Minibinder variants against a Streptomyces zinc-finger domain-containing protein

The starting design is an 81-residue, three-helix minibinder that lies along a helical stretch near the N-terminus of its target, a zinc-finger domain-containing protein from Streptomyces. All structures and binding outcomes here are computed, not measured.

Target sequence: MTDKPSRLELLYFARRVIVQQAQTSLAQLDRWISVEKEREAARRRAEDRRPPPPEWLLERGIGAESPPALIHQGGCAMADGVRIQPISEGQARRALYEHVEACPFCNPDTALHFVPE

Starting design: GEITDEERRRFFLQMVRTAQGNIAELRAKPGDSPDQRAFLAHLEAVIRINRRAAANPGPESLDRRARAEDRARQRYLRAVA

Co-folded model of the target and the binder:
Amino acid sequence: MTDKPSRLELLYFARRVIVQQAQTSLAQLDRWISVEKEREAARRRAEDRRPPPPEWLLERGIGAESPPALIHQGGCAMADGVRIQPISEGQARRALYEHVEACPFCNPDTALHFVPE
Amino acid sequence: GEITDEERRRFFLQMVRTAQGNIAELRAKPGDSPDQRAFLAHLEAVIRINRRAAANPGPESLDRRARAEDRARQRYLRAVA
Repeated sequence: MTDKPSRLELLYFARRVIVQQAQTSLAQLDRWISVEKEREAARRRAEDRRPPPPEWLLERGIGAESPPALIHQGGCAMADGVRIQPISEGQARRALYEHVEACPFCNPDTALHFVPE
Repeated sequence: GEITDEERRRFFLQMVRTAQGNIAELRAKPGDSPDQRAFLAHLEAVIRINRRAAANPGPESLDRRARAEDRARQRYLRAVA
């Protein structure tokens, strides 16, 4: 036998349902958070196994078009910043042939045995 | 980390199932007071909102659904104030 619920009983029911809705949402968020933590950990492990740094770097100049300015060996202490682009050995040789300057600190032209015309 | 459309859809459908159970529980109570009708309307809105979100579960659906549920909850709170 059930009596008509009071306003107080209905308010408690509504409170419980709203809590339940929030708990369901939080449980789902916790699952998605856990998956994302695993994905971040996997990315860190992949970074630890990533290939060696590139052997050659291109430094671009300031201004429109960002022209080639300097060639470095990979790991050059003078090659840092946002204007540094990794390049292949062939790209480095082509740039030197086209008169892009070789960095005087790491001497990529010497390392490539490049002989200018 | 990307949450997929299917993961979002499953979540929205879980919210529908939970609200359907809450409706059944509310309807099992005797009486038909204004407070009962107000909360029934709220639960029906939750179902509509989450079904709409499940039908279009793209990346923006979580935020759209959350805002709609906030509005529905405020309507309920005003109705019983």

The binder's first helix runs from target W32, past T24 and Q20, to F13 and P5. Its second helix meets target R7, L10, F13, A14 and V17, and its third adds contacts at both ends of this surface.

Below, residues belong to the binder unless marked as the target's. Each design is made from and compared with the reference, the best design so far, and its mutations carry forward only if predicted binding improves.

Problem: Is the design with E to Q at position 7 and Q to L at position 36 predicted to be a poorer binder than the start?

Solution: Yes, a poorer one. Originally, E7 in the first helix rests against target W32, and Q36 in the second against target L10. The new design cannot be placed reliably on the target, so its contacts offer no explanation.

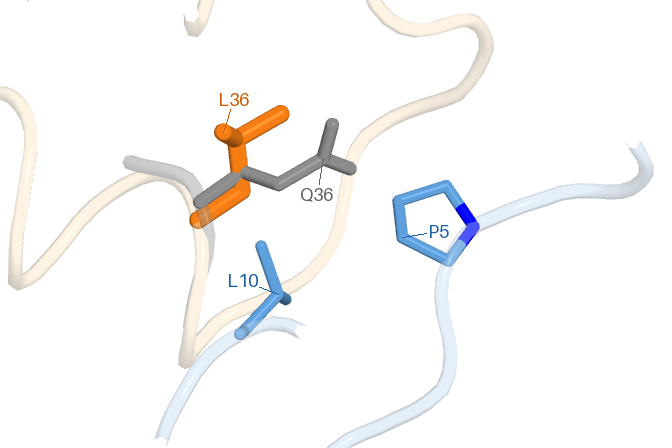
Q to L at position 36 near target P5 and L10, with the old side chain gray, the new one orange and target residues blue. The close-ups each come from a single predicted structure, whose polar contacts are dashed; the description keeps to bonds found in a majority of the models.

Problem: E to S at position 7: keep or toss, binding-wise?

Solution: Keep; predicted binding improves greatly, making this the reference. Serine retains the contact with target W32 and adds a hydrogen bond to it. R8 now meets that tryptophan too, while E2 moves its backbone hydrogen bond from target R39 to W32 and forms a salt bridge with target R39. The smaller side chain probably lets this end settle closer.

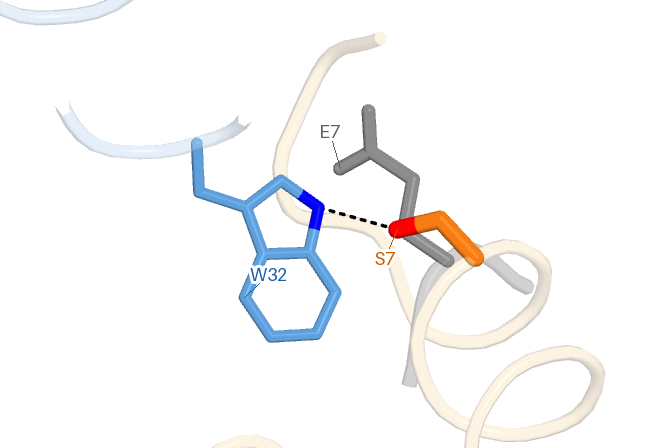
E to S at position 7, with target W32.

Problem: What's the binding outcome of Q to L at position 14?

Solution: No meaningful shift is predicted. Both side chains lean on target T24 from the first helix, suggesting that the amide is dispensable. E2 loses some packing against target R39 at no evident cost.

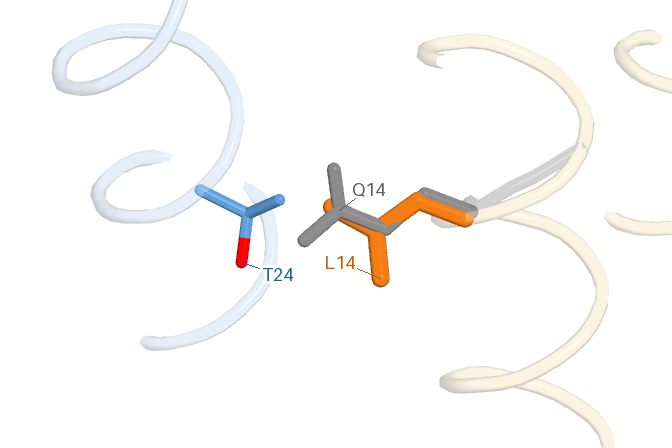
Q to L at position 14, beside target T24.

Problem: With G to V at position 1 and L to N at position 43, is the design a poorer binder than the reference?

Solution: Yes, it is predicted to be far poorer. G1 grazes target W32 and V35, whereas valine finds no lasting contact. In the second helix, L43 brushes target V17 and Q21, and asparagine hydrogen-bonds to the latter. That bond may not repay the loss of a hydrophobic side chain, though either mutation could be responsible.

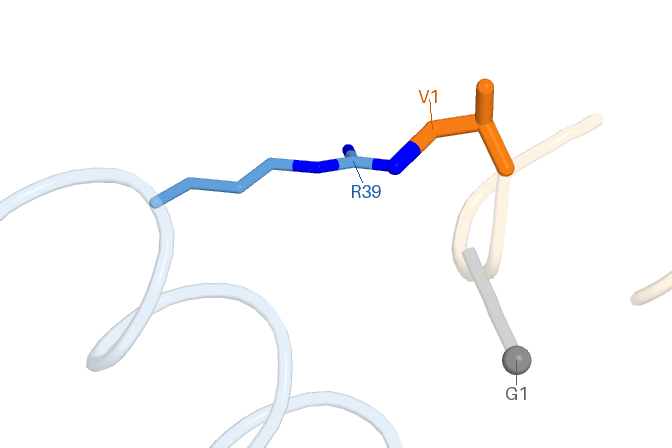
G to V at position 1, with target R39 and the old binder overlaid on the new pose.

Problem: K to M at position 29 and A to D at position 81: keep or toss?

Solution: Either. Predicted binding is unaffected, so the reference stays. Methionine covers target P5 and F13 as lysine does, and the terminal residue still only skims target R7, forming no salt bridge despite its new charge. E2 loses its bond to target W32 and its packing against target R39.

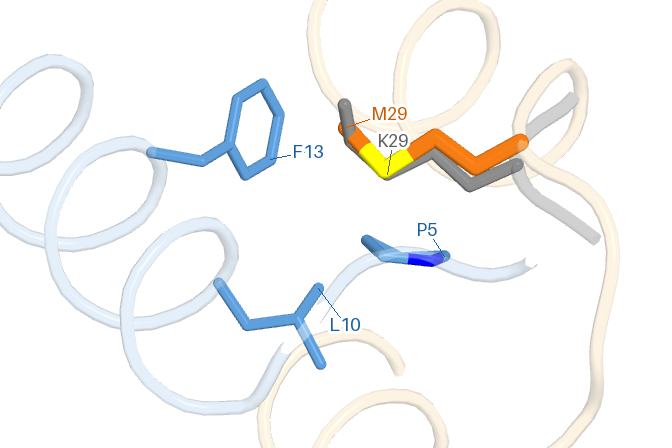
K to M at position 29, with target P5, L10 and F13.

Problem: What's the binding outcome of V to L at position 46 and V to E at position 80?

Solution: A large predicted reduction. Position 46, in the second helix, remains at the fringe of target Q21. In the third helix, E80 keeps the backbone hydrogen bond to target R7 and adds a salt bridge, but R73 leaves target I18. The helices may shift, though the contacts hardly explain so large a drop.

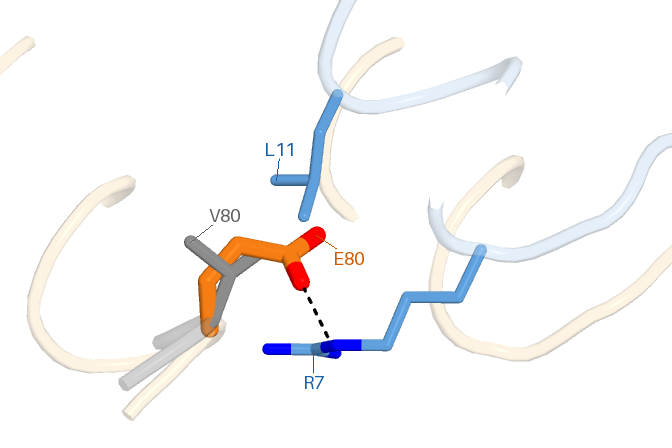
V to E at position 80, with target R7 and L11.

Problem: Does T to Q at position 18 with P to G at position 30 make a poorer binder than the reference?

Solution: No, a better one by prediction, and it becomes the reference. In the first helix, glutamine preserves threonine's contact with target Q20, and its longer side chain reaches a hydrogen bond with target T24. In the loop, glycine loosens proline's contact with target P5, and elsewhere E2 loses its bond to target W32. The new hydrogen bond or a more flexible loop could account for the gain.

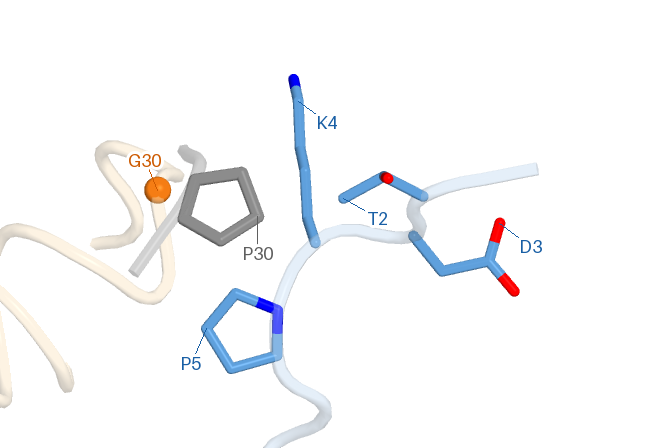
P to G at position 30, with target T2, D3, K4 and P5.

Problem: L to M at position 26: keep or toss?

Solution: Either; computed binding is about the same, and leucine stays. Methionine holds the first helix's contact with target F13 and extends to target L10. An extra hydrophobic contact need not bring a benefit.

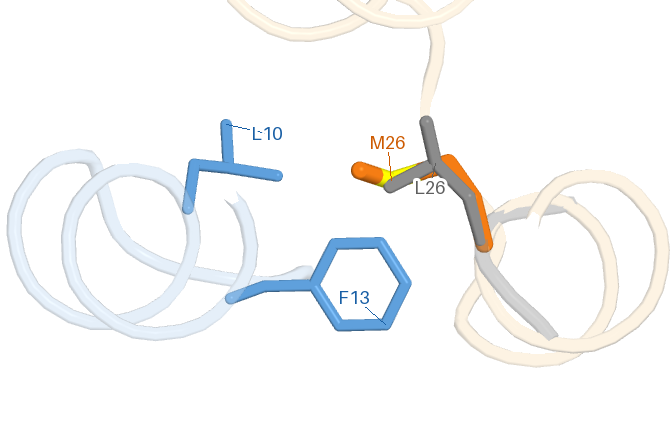
L to M at position 26, beside target L10 and F13.

Problem: What's the binding outcome of I to L at position 3 and L to V at position 26?

Solution: A predicted reduction. Loop position 3 still meets target W32, position 26 still meets target F13, and E2 even regains its bond to target W32, so the contacts leave the loss unexplained. Valine's shorter reach and lower helix propensity are possible causes.

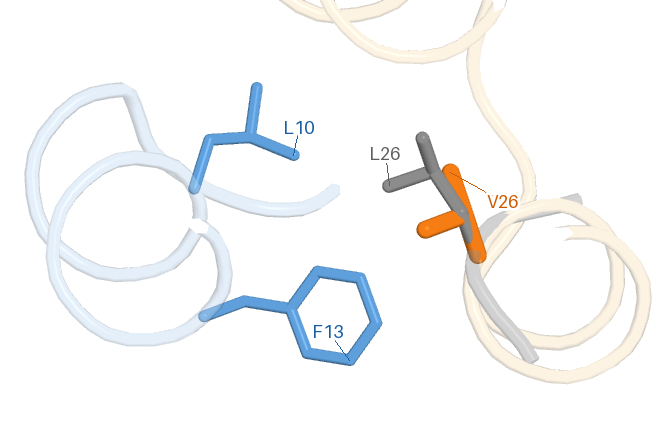
L to V at position 26, beside target L10 and F13.

Problem: Is the design with I to F at position 3 and K to M at position 29 a poorer binder than the reference?

Solution: No, it is predicted to bind better and is the new reference. The partners are unchanged, target W32 for position 3 and target P5 and F13 for position 29, while E2 recovers its backbone bond to target W32. An aromatic ring plausibly suits the tryptophan. The earlier neutral design containing M29 also points toward F3, but neither mutation is tested alone.

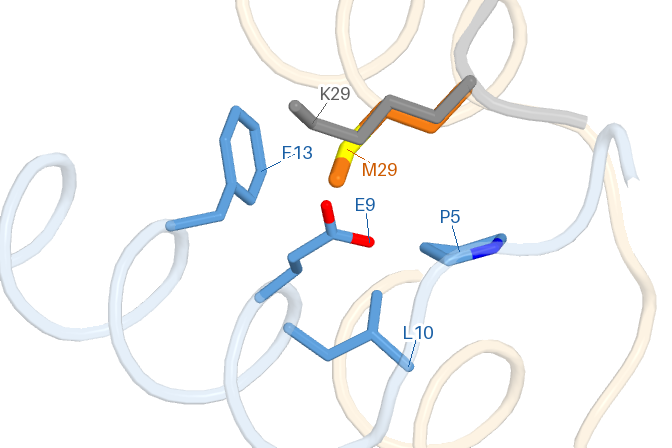
K to M at position 29, with target P5, E9, L10 and F13.

Problem: F to V at position 3 and Q to F at position 18: keep or toss?

Solution: Toss; modelled binding worsens. Valine still touches target W32 but has less surface to offer. F18 lies against target T24 without glutamine's hydrogen bond or its contact with target Q20, and Q14 comes away from target T24. Either mutation could contribute.

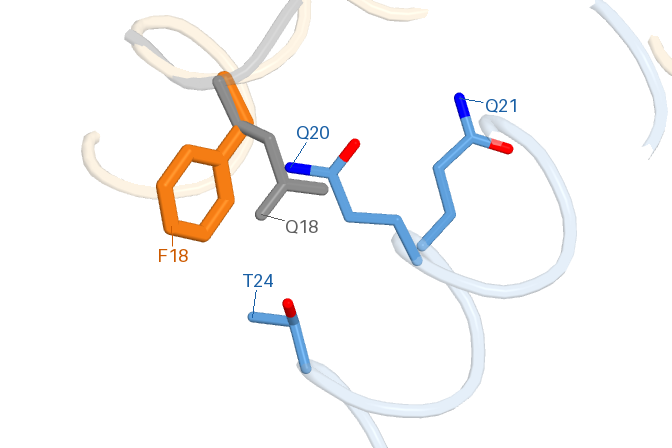
Q to F at position 18, with target Q20, Q21 and T24.

Problem: What's the binding outcome of N to V at position 22 and G to Y at position 31?

Solution: A steep predicted reduction. In the first helix, valine keeps asparagine's contact with target V17 and adds target F13, but forfeits a hydrogen bond to target Q20. Tyrosine presses on target K4 and P5, which the loop glycine only skims. Q18 gains target Q21, while F11 loses target T24 and M29 loses target P5. Both the missing bond and a crowded loop are plausible causes.

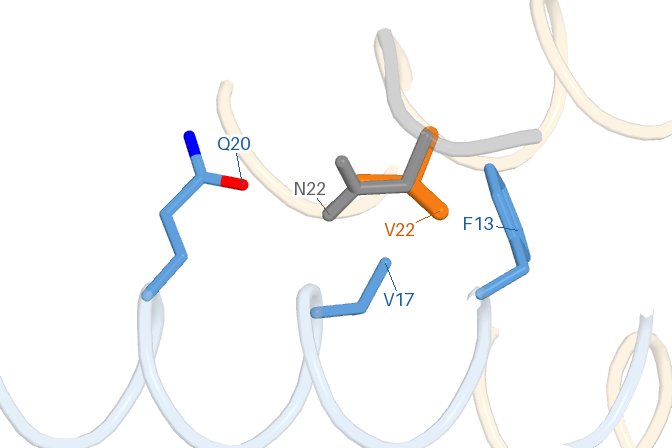
N to V at position 22, with target F13, V17 and Q20.

Problem: Does D to E at position 35 make a poorer binder than the reference?

Solution: No, the two are predicted to be equivalent. From the second helix, either acid lies against target R7 and forms a salt bridge with it, so the flexible arginine apparently accommodates both lengths.

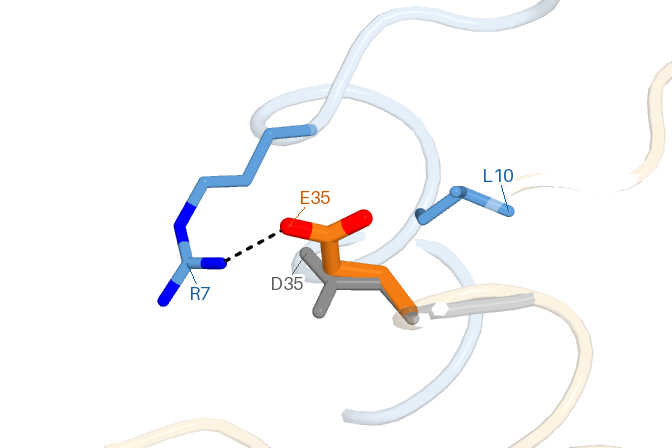
D to E at position 35, with target R7 and L10.

Problem: F to S at position 11: keep or toss?

Solution: Toss; binding is expected to worsen. From the first helix, F11 spans target T24, S25, Q28 and W32, whereas serine reaches only the last two. The broad ring probably fills space that a small polar group leaves open.

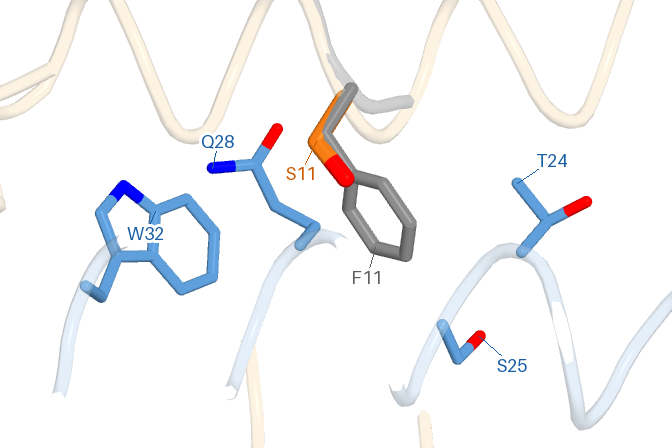
F to S at position 11, with target T24, S25, Q28 and W32.

Problem: What's the binding outcome of F to Y at position 3 and S to Y at position 7?

Solution: A large computed reduction. Unlike F3 on target W32, Y3 has no stable partner. Y7 merely grazes that tryptophan, without serine's hydrogen bond, and E2 loses both its bond to target W32 and its salt bridge to target R39. Two tyrosines seem more than this snug site can hold.

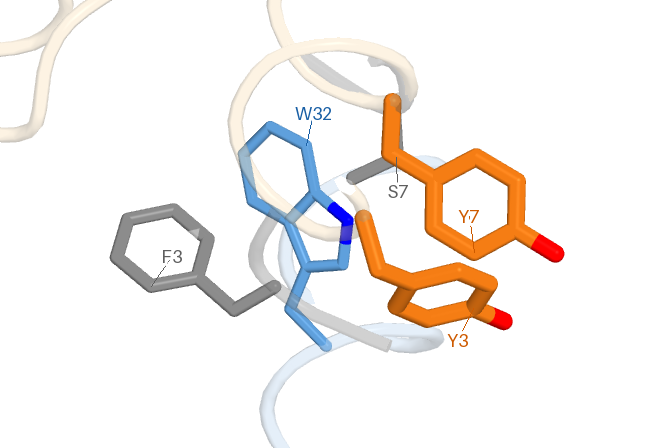
S to Y at position 7 and F to Y at position 3, with target W32.

Problem: With Q to H at position 18 and M to E at position 29, is the design a poorer binder than the reference?

Solution: Yes, it is predicted to be poorer. Histidine touches target T24 but gives up the hydrogen bond there and the contact with target Q20. Glutamate keeps target P5 but loses target F13, perhaps because a carboxylate suits an aromatic face poorly. The two effects cannot be separated.

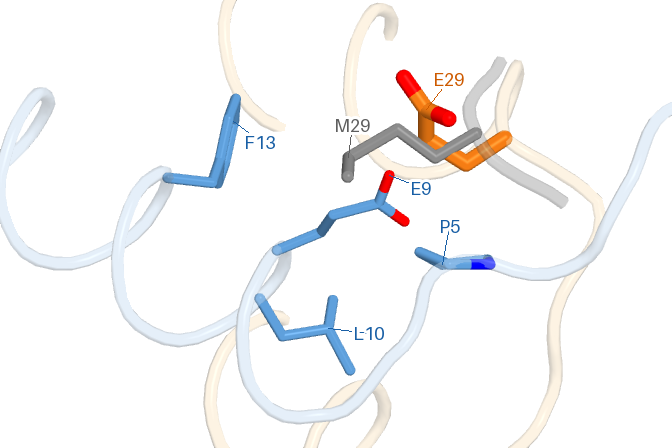
M to E at position 29, with target P5, E9, L10 and F13.

Problem: L to Y at position 62: keep or toss?

Solution: Either; predicted binding hardly moves, and leucine stays. From the third helix, tyrosine maintains the contact with target W32 and adds target L29, while S7 loses its packing against the tryptophan. Gain and loss may cancel.

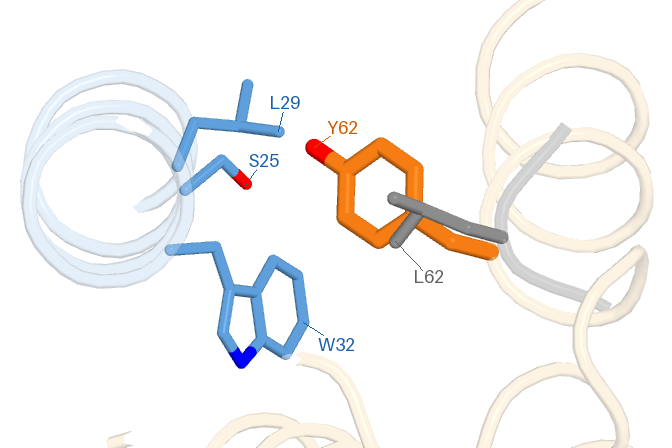
L to Y at position 62, with target S25, L29 and W32.

Problem: What's the binding outcome of G to F at position 31?

Solution: A large predicted reduction. Glycine sits lightly beside target D3, K4 and P5, whereas phenylalanine leans on target K4 alone. The loop may need glycine's small size or backbone freedom, which would also fit the earlier design with tyrosine here.

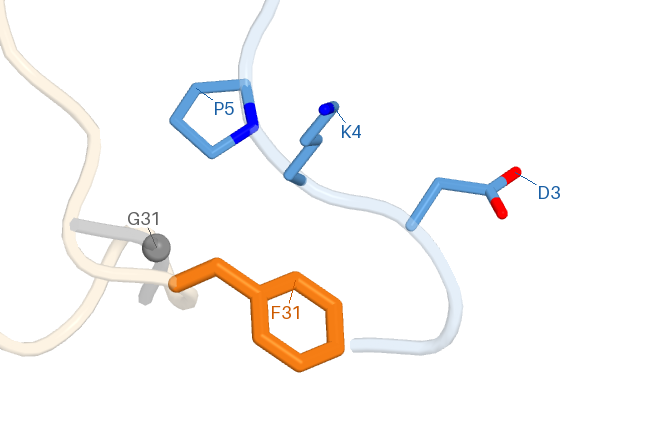
G to F at position 31, with target D3, K4 and P5.

Problem: Does N to Y at position 22 with R to L at position 73 make a poorer binder than the reference?

Solution: No, an equivalent one by prediction. Tyrosine preserves the contact with target V17 and the hydrogen bond to target Q20, and adds target Q21. In the third helix, leucine takes over arginine's contact with target I18, while Q18 shifts its packing from target Q20 to T24. Both replacements appear to fill the old roles.

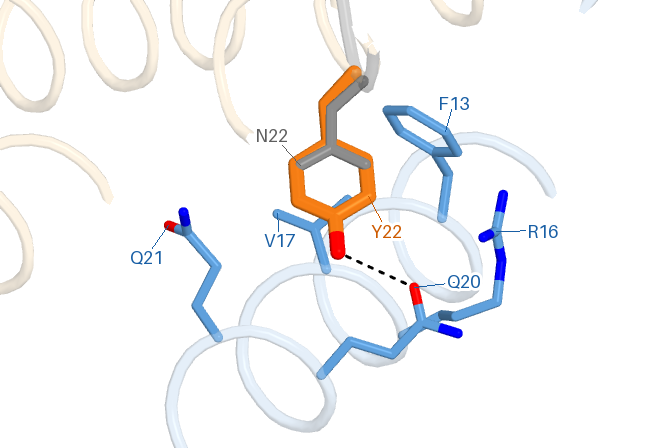
N to Y at position 22, with target F13, R16, V17, Q20 and Q21.

The best design overall carries I to F at position 3, E to S at position 7, T to Q at position 18, K to M at position 29 and P to G at position 30. It is predicted to bind far better than the start, with a confidently modelled interface.

Final design: GEFTDESRRRFFLQMVRQAQGNIAELRAMGGDSPDQRAFLAHLEAVIRINRRAAANPGPESLDRRARAEDRARQRYLRAVA

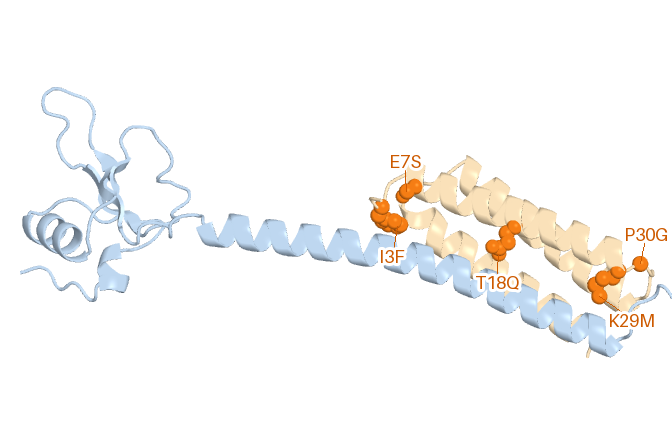
The final complex, with the target pale blue, the binder pale orange and side chains that differ from the start as orange spheres.

The predictions favor a close fit around target W32. Small, hydrogen-bonding serine at position 7 gives the clearest gain, and position 11 does better with a broad ring than with serine. Phenylalanine appears to suit position 3, though only paired mutations support this, and neighboring E2 supplies an acid for target R39.

Along the middle of the target helix, the favored designs offer hydrogen bonds from position 18 to target T24 and from position 22 to target Q20. Around target F13 they place hydrophobic side chains, with leucine or methionine at 26 alongside M29 and the unvaried F39. Either acid serves at 35, opposite target R7.

The predictions argue against an aromatic ring in place of G31. With less certainty, because the mutations come in pairs, they also disfavor tyrosines at 3 and 7, valine at 3 or 26, rings at 18, glutamate at 29, and the combinations that alter L43 or V46, even where these add a hydrogen bond or salt bridge.